# Nanobody substitutions against a Microgenomates PIN-family protein

Target, a putative toxin-antitoxin system toxin component of the PIN family from the Microgenomates group (possibly a single domain): MKKVFLDSSVLVAASASLTGASAYILGLCREKKIKGYISIDVINESRKNIFLKLNKKAQKRFIVFKKLANLIIVSPPNKGLIHISAKVINIKDAPILAAAIESKADFLVSLDRKDFLRPKVLEFAKPLKIILPGVFVMKYLR

Starting nanobody (VHH): QVQLVESGGGLVQAEGSLRLSCLVSGDIFDLYAMGWYRQAPGKQREFVARIYGNDLPGYADSVRGRFTISKDNSKKTLYLQMGSLQPEDTAVYYCRLLLENDYWGQGTQVTVSS

Predicted starting complex, target first:
Amino acid sequence: MKKVFLDSSVLVAASASLTGASAYILGLCREKKIKGYISIDVINESRKNIFLKLNKKAQKRFIVFKKLANLIIVSPPNKGLIHISAKVINIKDAPILAAAIESKADFLVSLDRKDFLRPKVLEFAKPLKIILPGVFVMKYLR
Amino acid sequence: QVQLVESGGGLVQAEGSLRLSCLVSGDIFDLYAMGWYRQAPGKQREFVARIYGNDLPGYADSVRGRFTISKDNSKKTLYLQMGSLQPEDTAVYYCRLLLENDYWGQGTQVTVSS
Repeated sequence: MKKVFLDSSVLVAASASLTGASAYILGLCREKKIKGYISIDVINESRKNIFLKLNKKAQKRFIVFKKLANLIIVSPPNKGLIHISAKVINIKDAPILAAAIESKADFLVSLDRKDFLRPKVLEFAKPLKIILPGVFVMKYLR
Repeated sequence: QVQLVESGGGLVQAEGSLRLSCLVSGDIFDLYAMGWYRQAPGKQREFVARIYGNDLPGYADSVRGRFTISKDNSKKTLYLQMGSLQPEDTAVYYCRLLLENDYWGQGTQVTVSS
């Protein structure tokens, strides 16, 4: 069973639209076909963006996903790993990258090409694979 | 001023084992983020294993189950126990320490004969 850590961008995208790869991945988590991991930082960032920027329907979807998608909330990451992660990624994203690495997930799924999908971040995260939702679905599911 | 010196490489027959060591010398306070990389002739350097802290190891798929990374902070030494060696494991193996700067050793040659 594949283990996936979900970035806030995935929760936001899934809340905005049920027809994309992000919503599909959360559906697989709900069906226990993959194991989904998040951190408190992911939850807080997702809630902030969804409730400030998206409509009531998206807000309701977020609440439903949190309740029914069987997401595992990981422990806060080691501060040493956060510090080292900040050498390769923006300091605001370092706790999320560190949490993903400590979760022992196989993948970190993110839509943030600008920060998470940079070559130096990809190298640092190994063996954790950082991947777009659509690419994850096409390449590693089915 | 900080130096990483690999040792323990050599010639070994297929299915054999080797233990690589990497001694960190110089004025260093933090060994938190260390790893092993390798470079075969004509190929780019590739990730083998890393360890963050003493208890968060990670391995490339090609070595998982055959190699074990460990670290002894009191001896300032990183280890790579390599088992079930195959000819495709033949490479120069490099030790890495990530701090403020990214430090690399000079490498140790591992040659696996068929």

The site comprised a helical stretch of the target from Gly80 to Val88, helical residues Ile101, Glu102, Lys120, Glu123, Phe124 and Ala125, and loop residues Asn78, Lys104, Asp106, Lys126 and Pro127. Its hydrophobic side chains, including Leu81, Ile84 and Phe124, lay among charged ones.

All structures and binding effects here were computed, and none was measured experimentally. Numbering is sequential along each chain and follows no antibody scheme. Every substitution was in the nanobody, and each mutant was compared with its parent, the best design up to that point.

1. Phe29 to Ser and Tyr32 to Trp in CDR1, with Leu56 to Thr in CDR2, improved predicted binding. The nanobody shifted on the target. Tyr32 had hydrogen-bonded to target Asn78 and touched Gly80 and Leu81, whereas Trp32 lay against Lys87, Val88, Lys120 and Phe124. A broad indole plausibly suited those hydrophobic groups and lysine stems. Thr56 gave up most of the leucine's contact with target Glu102 and Lys104, and neither residue at 29 made steady contact. Nanobody Asn54 now bonded to Asn78, and Arg96 paired with target Glu123, while Glu100 lost its salt bridge to target Lys87. Credit could not be divided among the substitutions, and all were carried into the new parent.

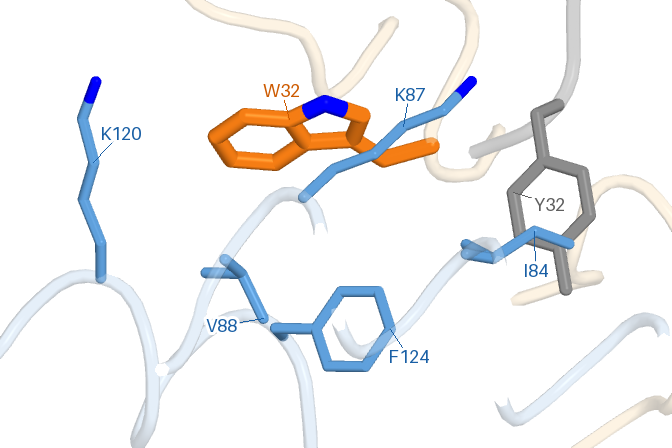
Tyr32 to Trp near target Lys87, Val88, Lys120 and Phe124, with the old binder overlaid on the new pose; old side chains are gray, new ones orange and target residues blue. Each close-up shows one of several predicted models, with close polar atoms joined by dashes; only those that persist from model to model count as bonds in the text.

2. Ser29 to Glu, Trp32 to Ala and Tyr52 to Met (CDR2) were predicted to be very harmful. The mutant could not be placed reliably on the target. In the parent, Tyr52 had rested against target Leu81, Ile101 and Phe124 and hydrogen-bonded to the Phe124 backbone. Removing its ring together with that of Trp32 probably cost too much hydrophobic contact. The parent was kept.

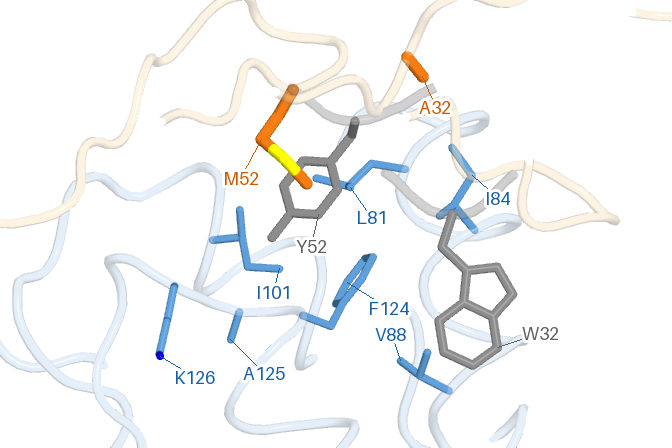
Tyr52 to Met and Trp32 to Ala, with target Leu81, Val88, Ile101 and Phe124.

3. Asn54 to Ser, in CDR2, was predicted to weaken binding. The asparagine had hydrogen-bonded to target Asn78 and touched Leu81 and Ile84, but the shorter serine only grazed Asn78. Nanobody Trp32 also moved from Lys87, Val88 and Lys120 toward Ile84. Serine apparently lacked the reach to fill this spot, and Asn54 stayed.

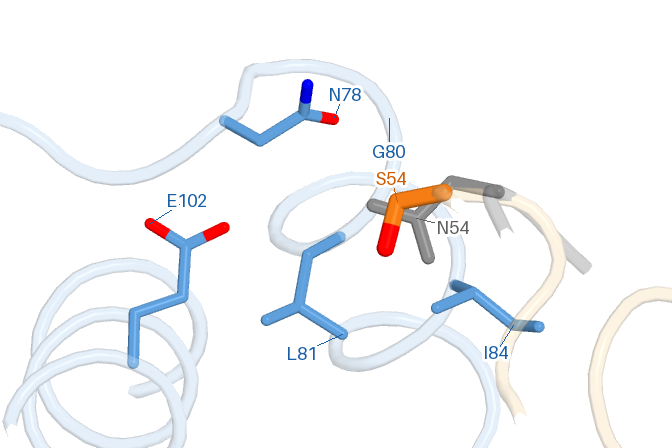
Asn54 to Ser beside target Asn78, Leu81 and Ile84.

4. Trp32 to Leu, with Leu99 to Ser and Glu100 to Pro in CDR3, left predicted binding about unchanged. Leu32 kept contact with target Lys87, Val88 and Phe124, though not Lys120. The backbone hydrogen bond to Lys120 passed from nanobody position 100 to Ser99. In this combination, at least, a sizeable aliphatic side chain could stand in for the indole. The mutant was not adopted.

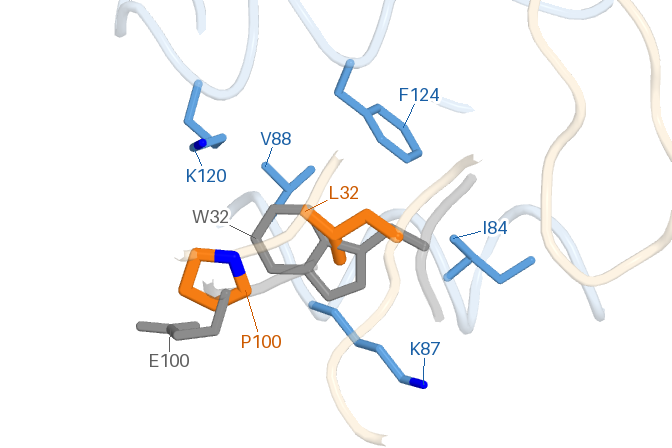
Trp32 to Leu and Glu100 to Pro near target Lys87, Val88, Lys120 and Phe124.

5. Leu99 to Pro was predicted to be harmless, with no clear benefit. Leucine had only brushed target Lys120, while proline settled against Val88 and Phe124, and nanobody Arg50 gained a salt bridge to Glu123. However, Trp32 lost Val88 and Lys120, and Asn54 exchanged its hydrogen bond to Asn78 for one to target Glu102. The gains and losses seemed to cancel, and the parent stood.

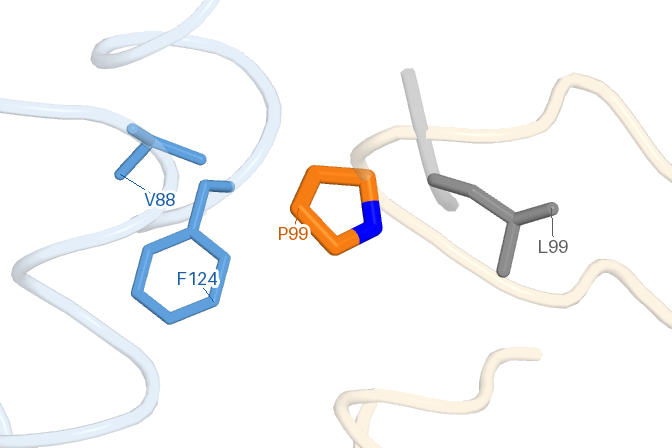
Leu99 to Pro beside target Val88 and Phe124.

6. With Tyr52 to Ile, predicted affinity stayed about level. Isoleucine could not make the hydrogen bond to the target Phe124 backbone, but it kept Leu81, Ile101 and Phe124 and added Ile84. The pose shifted, bringing nanobody Thr56 against Leu81 while Trp32 left Val88 and Lys120 and Asn54 lost its bond to Asn78. Hydrophobic coverage thus appeared more important at 52 than the hydroxyl. Tyr52 was retained.

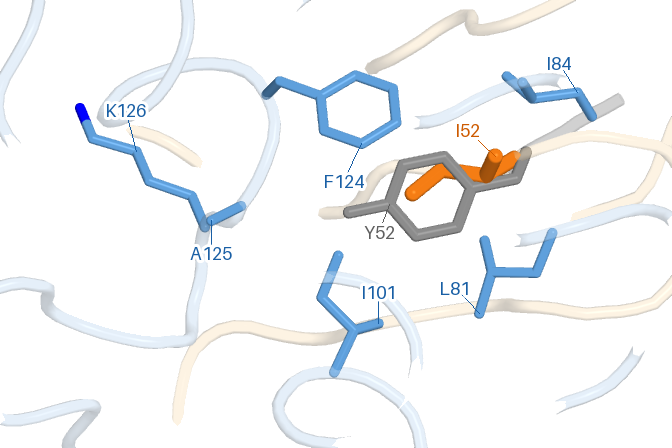
Tyr52 to Ile among target Leu81, Ile84, Ile101 and Phe124.

7. Trp32 to Val, with Arg50 to Trp and Gly53 to Met in CDR2, was strongly disfavored by the calculation. No dependable binding mode emerged. The mutant shrank the side chain facing target Val88, replaced the arginine that had bonded to the Lys126 backbone, and added bulk where glycine had lain near Ile84. Any of these could have been responsible, and none was kept.

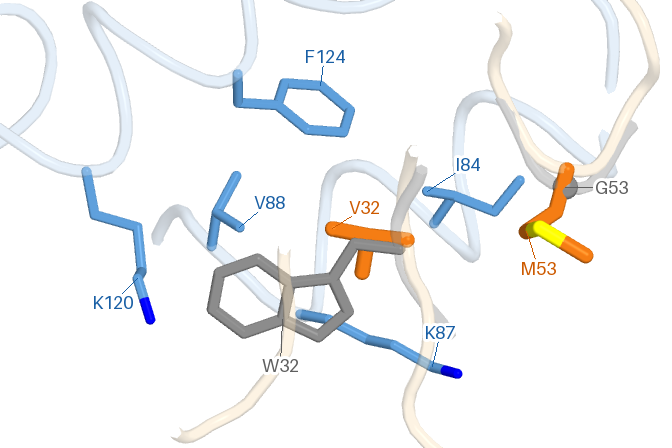
Trp32 to Val and Gly53 to Met near target Ile84, Lys87, Val88 and Phe124.

8. Arg50 to Tyr sharply reduced predicted binding. This substitution alone left the nanobody without a well-defined position on the target. Arginine's long, flexible side chain had reached the backbone of target Lys126, and a rigid, neutral ring presumably could not reproduce that reach and hydrogen bonding. Arg50 stayed.

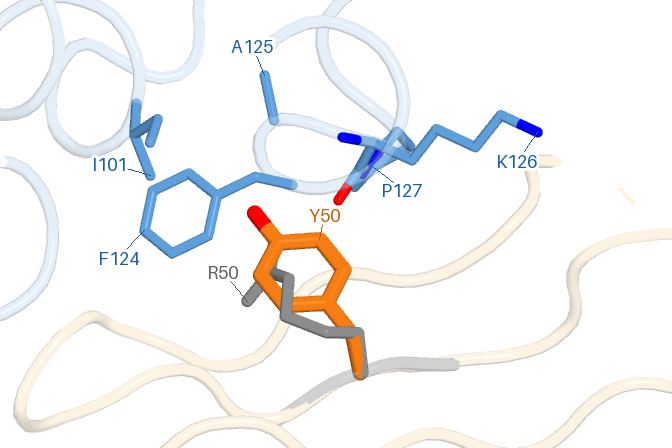
Arg50 to Tyr near target Phe124, Lys126 and Pro127, with the mutant overlaid on the parent's pose.

9. Pro57 to Thr, in CDR2, was predicted to strengthen binding. Proline had made no steady contact, whereas the backbone of Thr57 hydrogen-bonded to target Lys104. Removing the proline ring freed an amide and loosened the backbone, which may have let the loop meet the target. Nanobody Arg50 also moved from the Lys126 backbone to Glu123, forming a salt bridge and a hydrogen bond to its backbone, and framework Tyr37 came to rest against Glu123. This mutant became the parent.

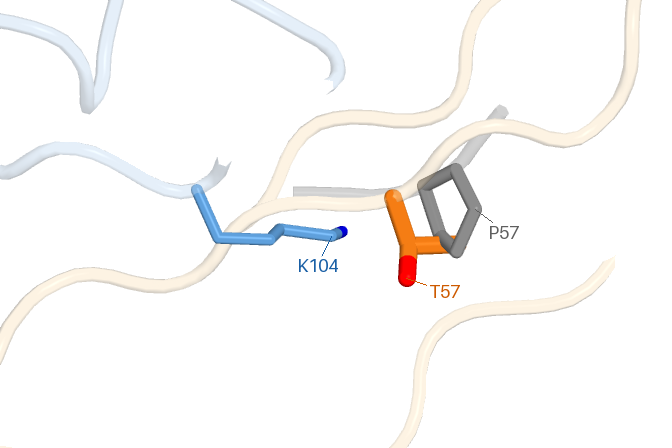
Pro57 to Thr beside target Lys104.

10. Tyr59 to Ser in CDR2, with Leu98 to Phe and Glu100 to Arg in CDR3, lowered predicted affinity. Position 59 remained in only glancing contact with target Pro127, and Phe98 made fuller contact than leucine had, against Glu123 and Phe124. Arg100 lost the glutamate's light contact with Lys120. A positive charge near that lysine may have been unfavorable, but the contacts did not clearly explain the result. The parent was kept.

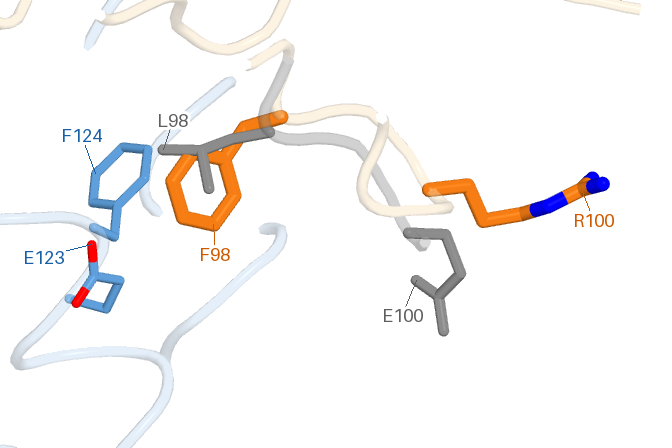
Leu98 to Phe and Glu100 to Arg, with target Glu123 and Phe124.

11. Trp32 to Gln, Tyr52 to Met and Arg96 to Tyr (CDR3) were predicted to weaken binding severely. The complex could not be modelled with any certainty. The mutant put a polar amide at the position facing target Val88, removed the ring against Leu81, Ile101 and Phe124, and gave up the charge through which Arg96 had paired with Glu123. These effects could not be separated, and the mutant was dropped.

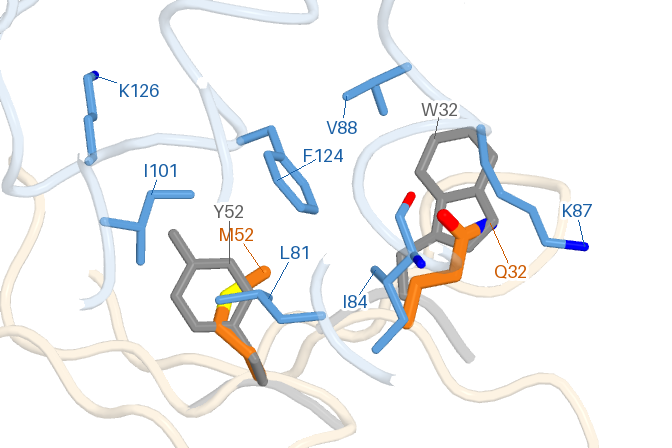
Tyr52 to Met and Trp32 to Gln near target Leu81, Val88, Ile101 and Phe124, with the mutant overlaid on the parent's pose.

12. Leu31 to Phe in CDR1, with Arg50 to Gln and Asn54 to Tyr, caused a large fall in predicted affinity. Phe31 found no steady contact, where leucine had grazed target Ile84. Gln50 bonded to the backbone of Phe124 and Lys126 but, being neutral, lost the salt bridge to Glu123. Tyr54 lay against Gly80 and no longer bonded to Asn78. The changes at 50 and 54 were both plausible causes, since each position had proved sensitive alone. The parent remained.

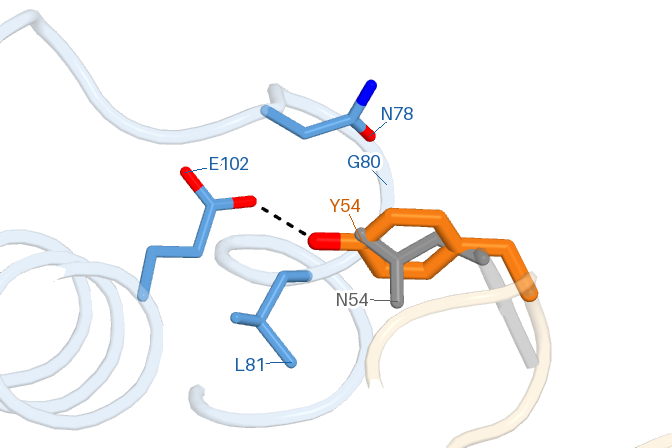
Asn54 to Tyr near target Asn78, Gly80 and Leu81.

13. Tyr59 to Phe, Arg96 to Lys and Leu99 to Gln were together predicted to be helpful. Phe59 skimmed target Pro127 as tyrosine had. Lys96 preserved the salt bridge to Glu123, although it and Tyr37 no longer nestled against that residue. Gln99 made a backbone hydrogen bond to target Lys120, where leucine had had no steady contact. That bond may have helped, but no substitution was isolated, and framework Asp61 also came close to the like-charged target Asp106. All three passed into the new parent.

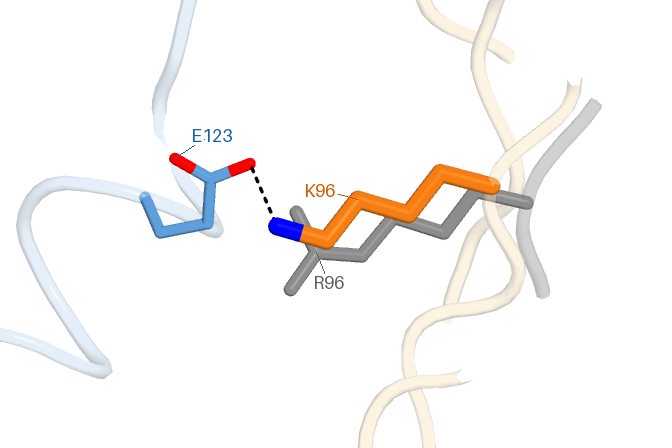
Arg96 to Lys beside target Glu123.

14. Gly58 to Asn, in CDR2, left predicted binding essentially unchanged. Glycine had scarcely reached target Pro127, whereas asparagine lay against it and hydrogen-bonded to Lys104 and the Ile101 backbone. Nanobody Thr56 lost its contact with Leu81. The new polar contacts may only have repaid that loss and the cost of shedding water. Gly58 was retained.

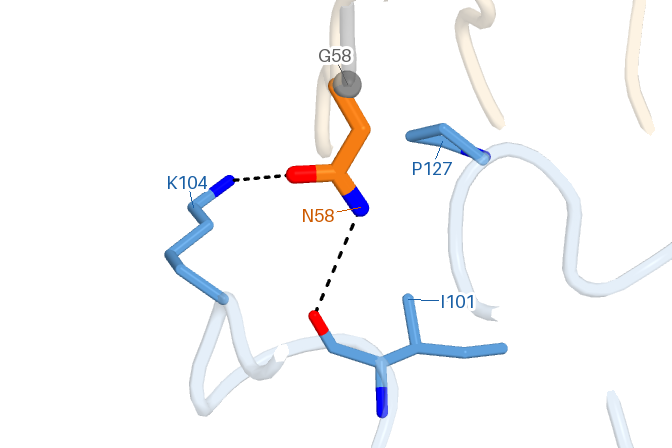
Gly58 to Asn among target Ile101, Lys104 and Pro127.

15. Asn54 to Asp, Phe59 to Tyr and Lys96 to Arg greatly reduced predicted binding. Asn54 had bonded to target Asn78 and touched Gly80, Leu81 and Ile84. Aspartate lost these contacts and placed a negative charge near Glu102, and nanobody Thr56 left Leu81. Tyr59 still grazed Pro127, and Arg96 still paired with Glu123. Since both had been present in earlier parents, Asp54 was the likeliest cause. The mutant was discarded.

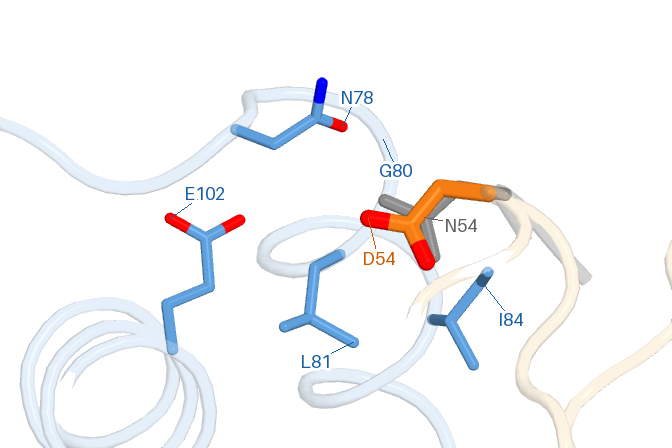
Asn54 to Asp near target Asn78, Leu81, Ile84 and Glu102.

16. Ser29 to Thr, Asn54 to Ser and Thr56 to Ile were heavily disfavored by the calculation. Position 29 still made no steady contact. Ile56 kept target Leu81 and added Asn78, but Ser54 lost the asparagine's hold on Asn78, Gly80, Leu81 and Ile84. This agreed with mutant 3, although the other substitutions may have contributed to the larger drop. The parent was kept.

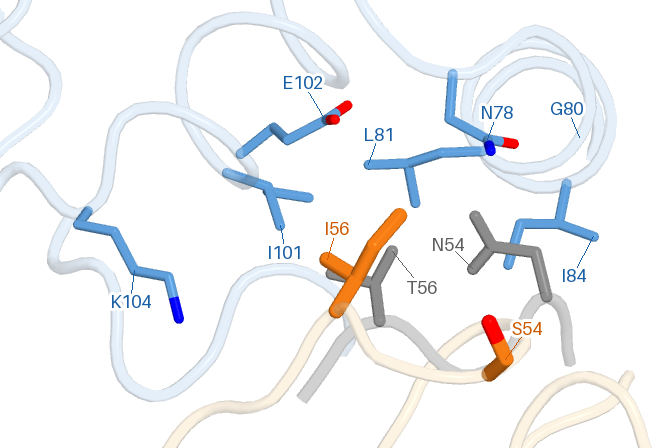
Thr56 to Ile and Asn54 to Ser near target Asn78, Gly80, Leu81 and Ile84.

Mutant 13 was the best design overall, with a confidently modelled interface and predicted binding far better than at the start. It carried the substitutions to Ser29, Trp32, Thr56, Thr57, Phe59, Lys96 and Gln99.

Final nanobody: QVQLVESGGGLVQAEGSLRLSCLVSGDISDLWAMGWYRQAPGKQREFVARIYGNDTTGFADSVRGRFTISKDNSKKTLYLQMGSLQPEDTAVYYCKLLQENDYWGQGTQVTVSS

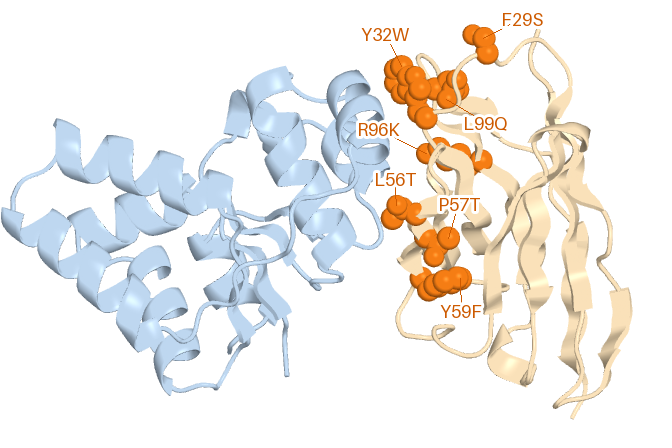
The final complex, with the target pale blue, the nanobody pale orange and side chains that differ from the start shown as orange spheres.

Against this target, the predictions favored hydrophobic coverage surrounded by well-placed polar groups. Nanobody position 52 suited Tyr or Ile against target Leu81, Ile101 and Phe124. Position 32 suited a large hydrophobic side chain against Lys87 and Val88, namely Trp or, in one combination, Leu. Asn was preferred at 54, as a neutral amide reaching target Asn78 and the adjoining helix. Arg50 and a positive residue at 96 paired with target Glu123, and Thr in place of Pro at 57 allowed a backbone bond to Lys104. In the final model, nanobody Asp30 and Asp102 also paired with target Lys87 and Lys120, and framework Phe47 covered Lys126 and Pro127, though these positions were never varied.

The calculations most clearly disfavored Tyr at 50 and Ser at 54. Evidence from combined substitutions also argued against Trp or Gln at 50, Asp or Tyr at 54, Met at 52, and small or polar residues at 32. Added contacts, such as those of Asn58 or Pro99, brought no predicted gain when others were lost in exchange.